# Editing a nanobody against a Legionella formaldehyde-activating enzyme

The surface this nanobody covers is a patchwork of strands and loops, where aromatic and aliphatic side chains lie among exposed lysines and glutamates. It belongs to the glutathione-dependent formaldehyde-activating enzyme of Legionella israelensis.

Target sequence: MSSPIDGQCLCKKVQYKLHAEPKAVGCCYCKSCQIKSGSDHIVYLAFEHDAVTLEGEIKWYTSIGDSGLLKQHGFCPECGANLFAKPEHWSHLLIVYAGSLIDSSNYAPKTNLCVKDAPKWSCMNESLISFEGNPG

Starting nanobody: QVQLVESGGGLVQAGGSLRLSCAASGFTDNVHVAAWYRQAPGKEREWVAAIFVLFGETKYADSVKGRFTISRDNAKNTVYLQMNSLKPEDTAVYYCYVATTDDYWGQGTQVTVSA

In silico complex, binder last:
């Protein structure tokens, strides 16, 4: 990429640029996000796939969700950073995890998803509108 | 500039129906969530219903489940609250809320339900 990048993995070998505003920004407390983050949630940004330019080697792991639909999880094979997700039934979307942004200061979560899965020790922002499950 | 204009409030007898509208204009960013809140005199503002715009999922406060329906017309950028089987306890000023990268609130519309 010849211009400044917007995000990267820990070792900086995977990089991306954002060309549009996200369709949603929120916190996901589902069990998969807890496992992937080692925390109680992930802050995600949802983009149209063509709004994101990806560079570097990305490895994808495919899981089967509770609904029986597939979900792909993108990570850096060198440093292990979890960066992306692609849910099957919204194949036009790319989910980007906010921790990989170089500058996240212009984004804030607007919703909580999968709050039924949140652990009791979670410090959830309860002022946000919360949904019990994950619509996607 | 961003504007939210609520309409459809008024006086109705218990058991009746009203449909609130919130016309939204001037947004340059994607709408993430839209919602209705209400505030009765002497009480704190409370959430009533929400719609997660990207996937269309809705959620309702327990006090209105089965009676109220939130919906959105993307072409008109308008959020609706269909209120059926109204009770005197539903009397309040109803506020439209829309979130993009910023938070926006309407001026409110009065709903009064008489016995």
């Amino acid at each position: 990429m010849s211009s400044p990048i917007d995000g990267q993995c820990l070792c900086k070998k995977v990089q991306y640029k954002l060309h549009a505003e996200p369709k949603a920004v929120g916190c996901c407390y589902c069990k998969s996000c807890q496992i992937k983050s080692g925390s109680d949630h992930i802050v995600y940004l949802a983009f149209e796939h063509d709004a994101v330019t990806l560079e570097g080697e990305i490895k994808w792991y495919t899981s089967i969700g509770d609904s029986g639909l597939l979900k792909q999880h993108g990570f850096c094979p060198e440093c292990g950073a979890n960066l992306f997700a692609k849910p099957e039934h919204w194949s036009h979307l790319l989910i980007v995890y906010a921790g990989s942004l170089i500058d996240s200061s212009n984004y804030a979560p607007k919703t909580n998803l999968c709050v039924k899965d949140a652990p009791k020790w979670s410090c959830m922002n309860e002022s946000l509108i919360s949904f019990e499950g994950n619509p996607g | 500039q961003v504007q939210l204009v609520e309409s459809g409030g008024g006086l109705v007898q218990a058991g009746g129906s009203l449909r609130l509208s919130c016309a939204a204009s001037g947004f340059t960013d994607n709408v993430h969530v839209a919602a209705w809140y209400r505030q009765a005199p002497g009480k704190e503002r409370e959430w009533v219903a929400a719609i997660f715009v990207l996937f269309g999922e809705t959620k309702y406060a327990d006090s209105v489940k089965g009676r109220f329906t939130i919906s959105r017309d993307n072409a008109k950028n308008t959020v609706y609250l269909q209120m059926n089987s109204l009770k005197p306890e539903d009397t309040a000023v109803y506020y439209c809320y829309v979130a993009t990268t910023d938070d926006y609130w309407g001026q409110g519309t009065q709903v009064t339900v008489s016995a």

Numbering runs sequentially along each chain, not by an antibody scheme. Every structure and binding outcome here is predicted by computer, not measured.

At the start, the nanobody's CDR1 loop runs along target residues E21 to V25, CDR2 reaches the target's W90, L93 and F131, and CDR3 meets its K110. Each mutant is made from, and compared with, the current lead, initially the starting nanobody. Edited residues always belong to the binder.

## K59Y and D102Y

K59 in CDR2 hydrogen-bonds to the backbone of target S130 and lies against F131, while D102 in CDR3 only grazes target K110. With tyrosine at both, the mutant is far less likely to bind, by the model. No reliable pose emerges. Losing the lysine's hydrogen bond may matter, but the edits cannot be separated.

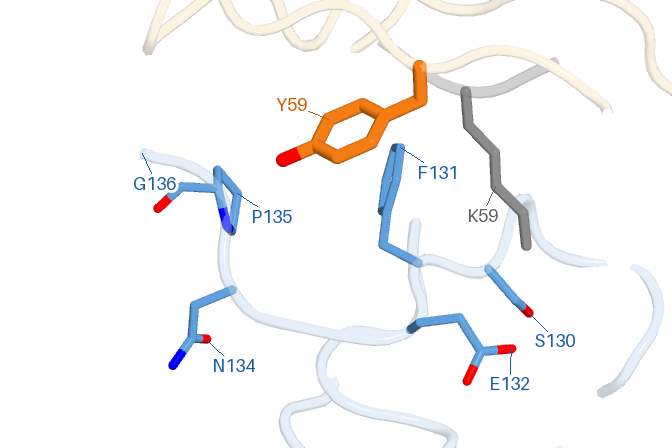
K59Y near target S130, F131 and P135, with the old side chain gray, the new one orange and target residues blue. Only one of the repeated predictions is pictured each time, with dashes for its possible hydrogen bonds; some don't hold up in repeat predictions, and the text doesn't count them.

## T101I

T101 in CDR3 hydrogen-bonds through its backbone to target K110. The calculation has no real preference between threonine and isoleucine, so the lead stays. I101 keeps that bond and touches target N106, while binder F52 loses target P135. The gain and loss may cancel.

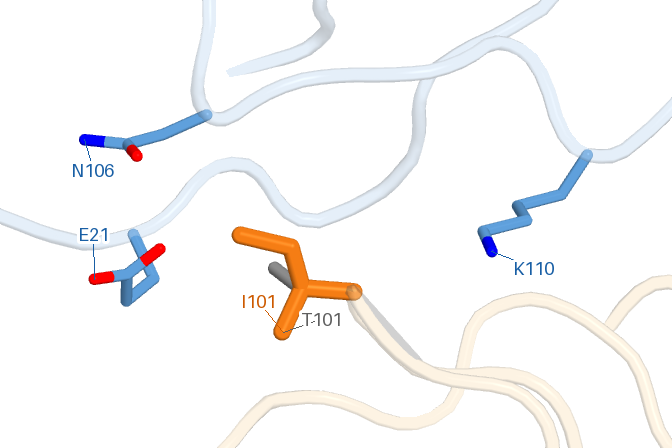
T101I with target E21, N106 and K110.

## L54E

L54 in CDR2 rests against target K23. Glutamate here is strongly disfavored by the calculation and yields no dependable pose. Although it could in principle pair with the lysine, the position probably needs a nonpolar side chain against the lysine's hydrocarbon stem.

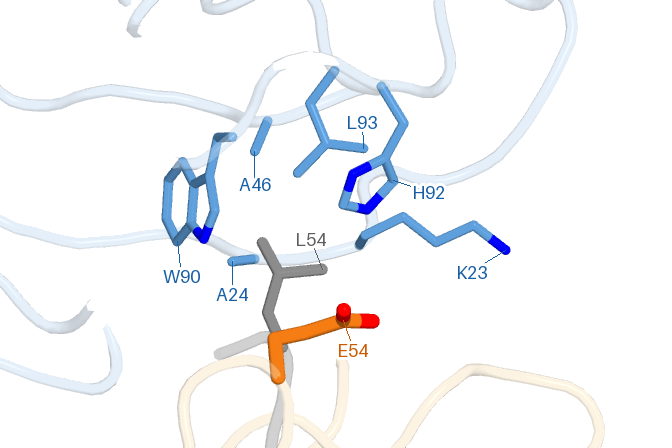
L54E among target K23, A24, W90 and L93.

## I51L and Y97W

I51 in CDR2 brushes target F131, and Y97 in CDR3 leans on target I129. By the model, binding becomes much less likely. The complex cannot be placed with confidence, so it is unclear whether the larger ring or the rebranched aliphatic side chain is responsible.

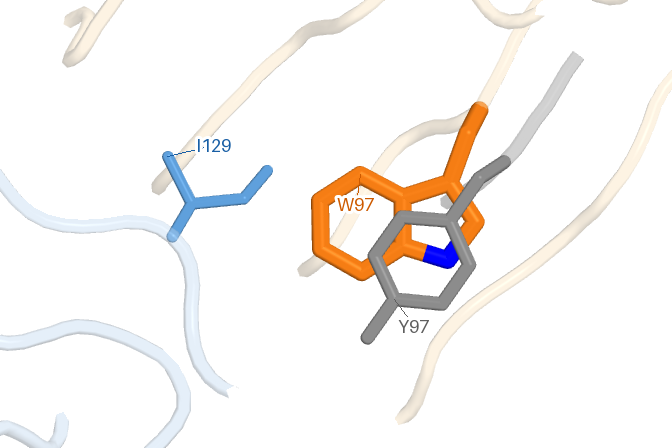
Y97W beside target I129.

## D29Y and D103E

D29 in CDR1 sits near the like charge of target E21, and D103 in CDR3 forms a salt bridge with target K110. The calculation heavily disfavors this pair. Without a trustworthy pose, neither edit can be singled out.

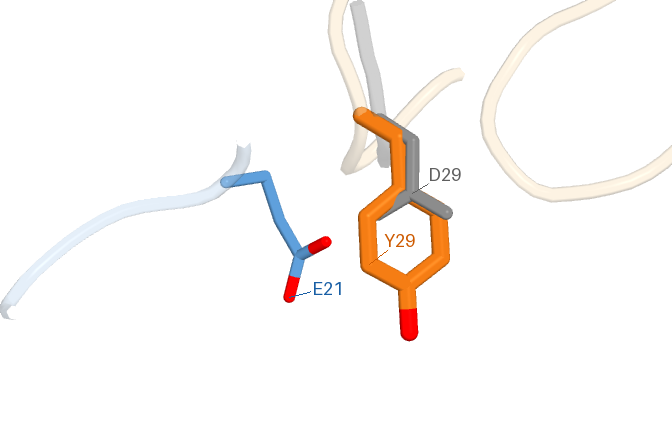
D29Y beside target E21.

## D103E

Here only D103, the salt-bridge partner of target K110, changes. This mutant is also far less likely to bind, by the model. E103 hardly reaches K110, and binder F52 and E57 both lose target P135. The charge is the same, so the extra methylene probably spoils the bridge's geometry. This edit could account for the previous result without D29Y.

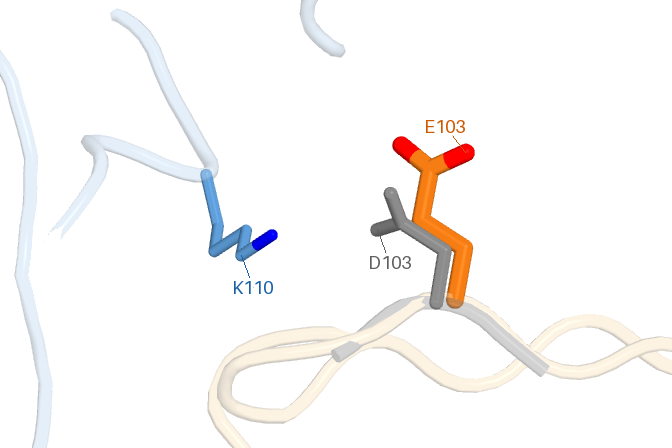
D103E beside target K110.

## N30E

N30 in CDR1 hydrogen-bonds to the backbone of target E21 and P22 and lies against K23. The calculation disfavors glutamate. E30 stays against K23 and forms a salt bridge with it, but loses the backbone bonds. Another negative charge near binder D29 and target E21 may offset the value of the bridge.

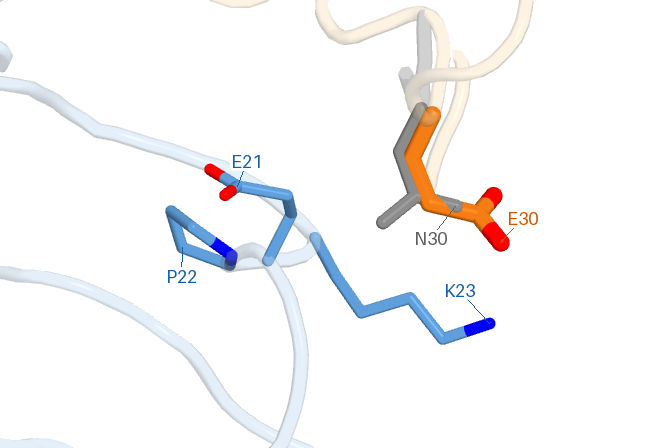
N30E with target E21, P22 and K23.

## L54R and T101G

L54 contacts target K23, and the backbone of T101 bonds to target K110. Together, the edits leave the nanobody much less likely to bind, by the model, with no settled pose. Arginine could repel K23 and glycine could loosen CDR3, but neither effect is isolated.

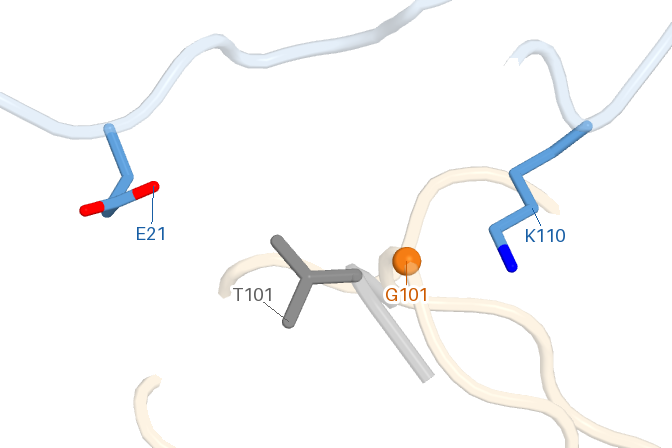
T101G near target E21 and K110, with the mutant overlaid on the earlier pose.

## A35G

A35, at the end of CDR1, only skims target I129. Removing its methyl group is disfavored by the calculation. G35 makes no lasting target contact. So small a loss hardly explains the result, and added backbone flexibility may contribute.

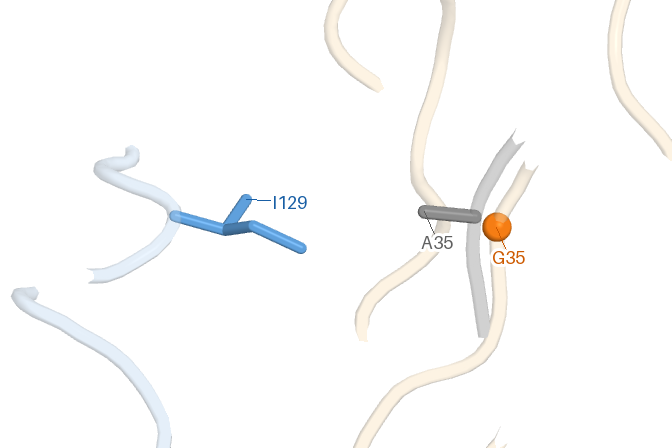
A35G near target I129.

## N30V and A35H

N30 bonds to the backbone of target E21 and P22, while A35 lightly touches I129. The model rates this mutant less likely to bind. H35 presses on I129, but the pose shifts, leaving V30 at the fringe of target H92 and L93. Binder V31 and L54 gain target W90 and F55 gains H89, while H32 leaves A24 and V25 and D29 leaves E21. The new arrangement apparently does not repay what it gives up.

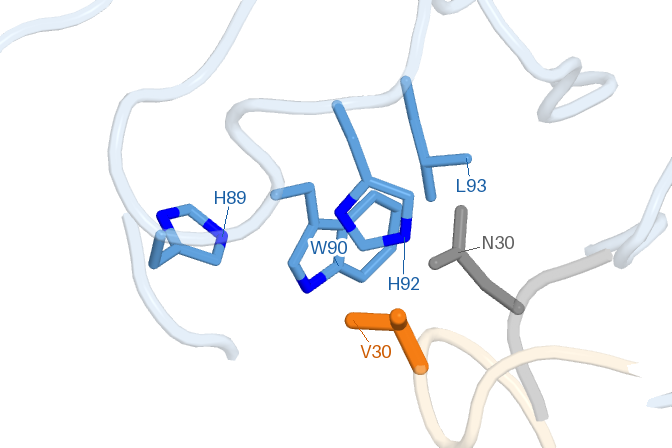
N30V near target H89, W90, H92 and L93, with the old binder overlaid on the new pose.

## V33Y

V33 in CDR1 nestles against target T111 and I129. Tyrosine is sharply disfavored by the calculation, and no credible pose is found. A space that suits valine is probably too tight for an aromatic ring.

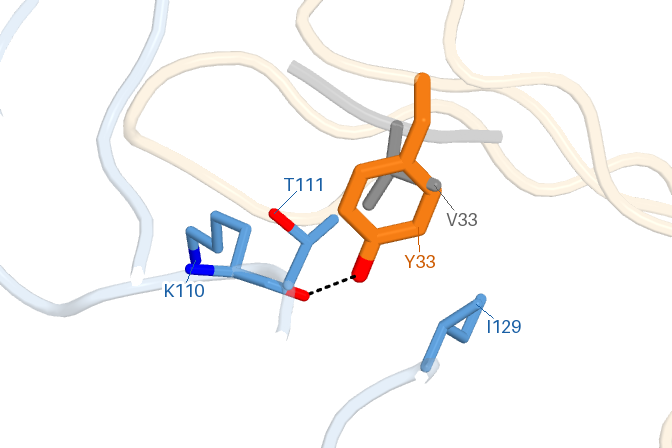
V33Y with target K110, T111 and I129.

## H32D and T101F

H32 in CDR1 lies across target A24, V25 and K110, the residue that T101's backbone also holds. By the model, the double mutant is far less likely to bind. Its pose is unresolved. Replacing a well-packed ring with a small acid is a plausible cause, though phenylalanine's bulk could also be responsible.

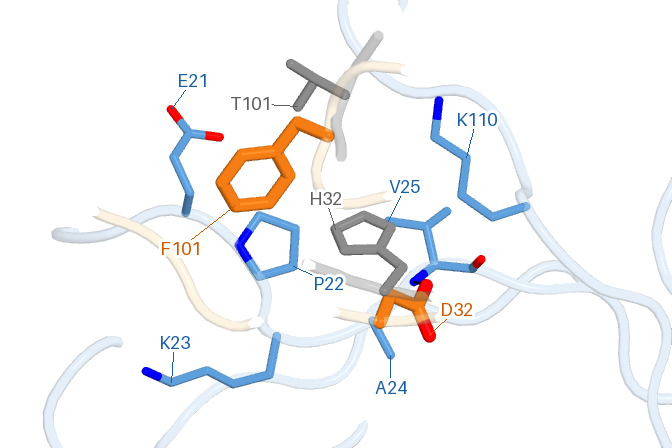
H32D and T101F with target E21 to V25 and K110.

## N30I

This edit replaces N30, with its bonds to the backbone of target E21 and P22, by a branched hydrocarbon. The calculation strongly disfavors it. No reliable pose forms, so contacts cannot explain why it fares worse than glutamate.

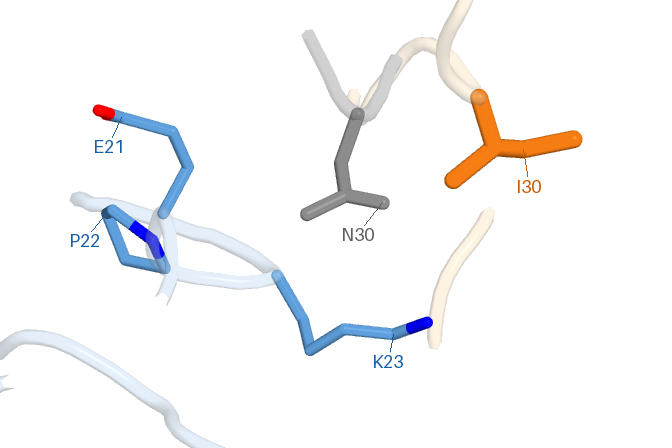
N30I near target E21, P22 and K23, with the mutant overlaid on the earlier pose.

## N30W

The same asparagine, bonded to target E21 and P22 and resting on K23, now becomes tryptophan. Binding is less likely, by the model. W30 keeps only the K23 contact, and binder F55 loses target L93. The large ring seems to add nothing in return for the lost bonds.

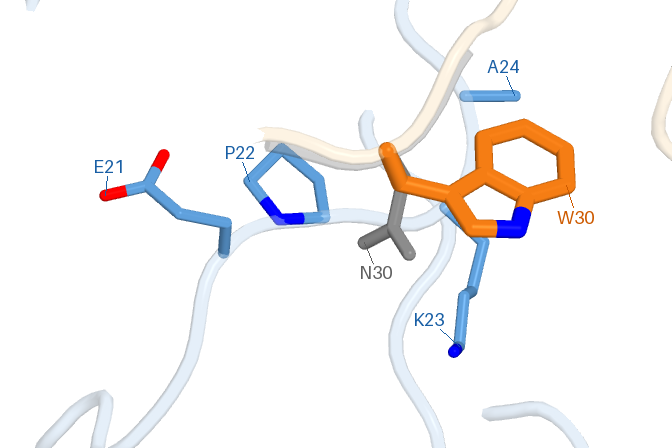
N30W with target E21 to A24.

## D29G

D29 holds its negative charge close to target E21. Glycine is favored by the calculation, and this mutant becomes the current lead. G29 scarcely touches E21, and binder F52 loses target P135. Relief of charge repulsion is the likely benefit, although extra loop flexibility could help.

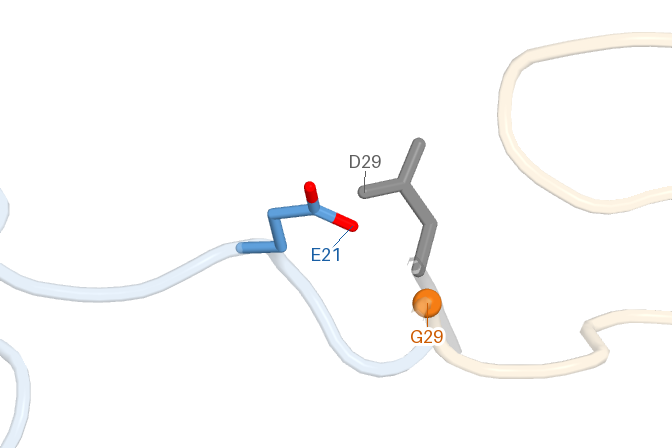
D29G beside target E21.

## T101L

In the lead carrying D29G, T101 still offers its backbone hydrogen bond to target K110. Leucine makes the nanobody more likely to bind, by the model, and is carried forward. L101 preserves the bond and settles against target E21 and Y107, while binder H32 gains K23. Leucine branches farther from the backbone than isoleucine and may fit better, though isoleucine was tried with D29 still present.

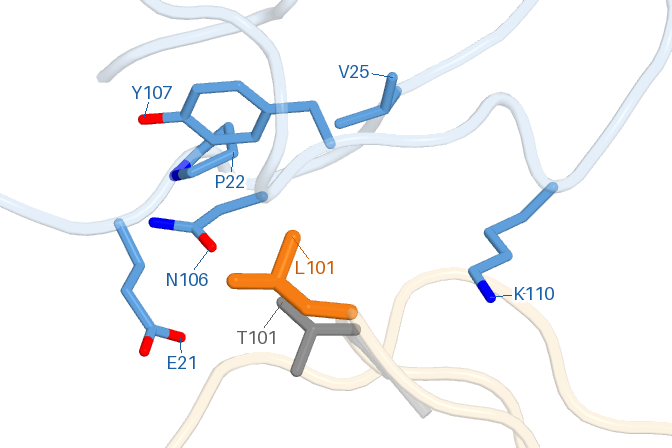
T101L with target E21, N106, Y107 and K110.

## F55Y

F55 in CDR2 sits among target W90, L93 and P135. The calculation disfavors adding a hydroxyl. Y55 retains W90 and P135 but loses L93, suggesting that a polar tip is poorly accommodated in this nonpolar patch.

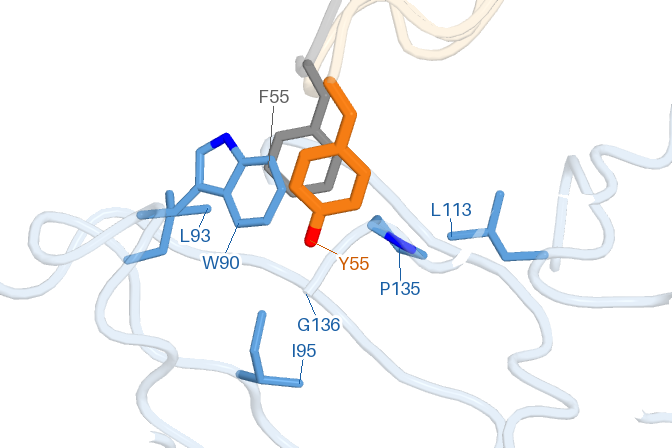
F55Y with target W90, L93 and P135.

## N30P and F55I

N30 bonds to the backbone of target E21 and P22 and touches K23, while F55 contacts W90, L93 and P135. This mutant is more likely to bind, by the model, and takes the lead. P30 keeps K23 without the hydrogen bonds, and I55 meets W90 and G133. Binder L54 gains target A24, while H32 loses V25 and V33 loses T111.

Proline may stiffen CDR1 in a useful shape, and isoleucine may let CDR2 settle closer, but neither is tested alone. The asparagine's hydrogen bonds are evidently dispensable in this combination.

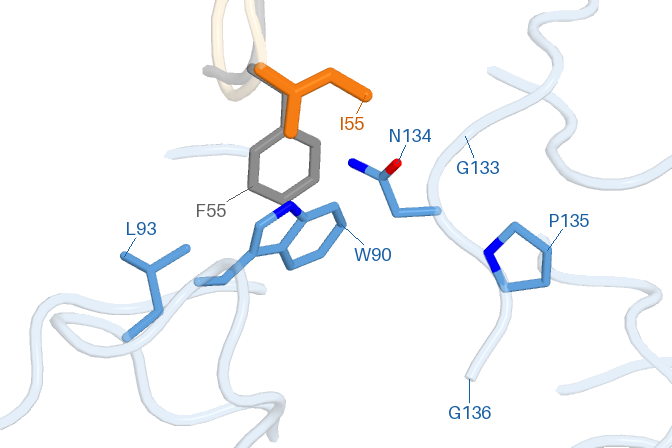
F55I with target W90, L93 and G133.

## The resulting design

The best design combines D29G, N30P, F55I and T101L. The calculation favors it over the start by a wide margin, and its predicted interface is confident.

Final nanobody: QVQLVESGGGLVQAGGSLRLSCAASGFTGPVHVAAWYRQAPGKEREWVAAIFVLIGETKYADSVKGRFTISRDNAKNTVYLQMNSLKPEDTAVYYCYVATLDDYWGQGTQVTVSA

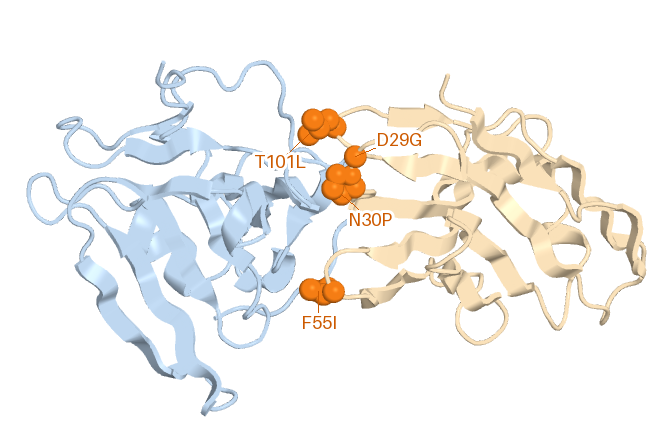
The whole final complex, with the target pale blue, the binder pale orange and the changed side chains as orange spheres.

## What this target wants from a binder

The predictions favor a largely nonpolar CDR2 face. In the final model, binder F52 covers target A24, T111, L113 and F131, while L54 and I55 meet W90. A50 and framework W47 cover target I129. Alongside them, binder E57 and K59 hydrogen-bond to the target backbone between S130 and G133.

At target K110, the predictions favor aspartate at binder position 103 for the salt bridge, with leucine at 101 keeping a backbone bond while reaching target E21, P22 and Y107. In CDR1, they favor glycine over aspartate at 29, and accept proline at 30 when paired with I55. Binder H32 lies against target K23 and A24 and bonds to the backbone of P22.

The predictions argue against glutamate at binder positions 30, 54 and 103, isoleucine or tryptophan at 30, tyrosine at 33 or 55, and glycine at 35. Close fit appears to count for more on this surface than added bulk or an opposite charge alone.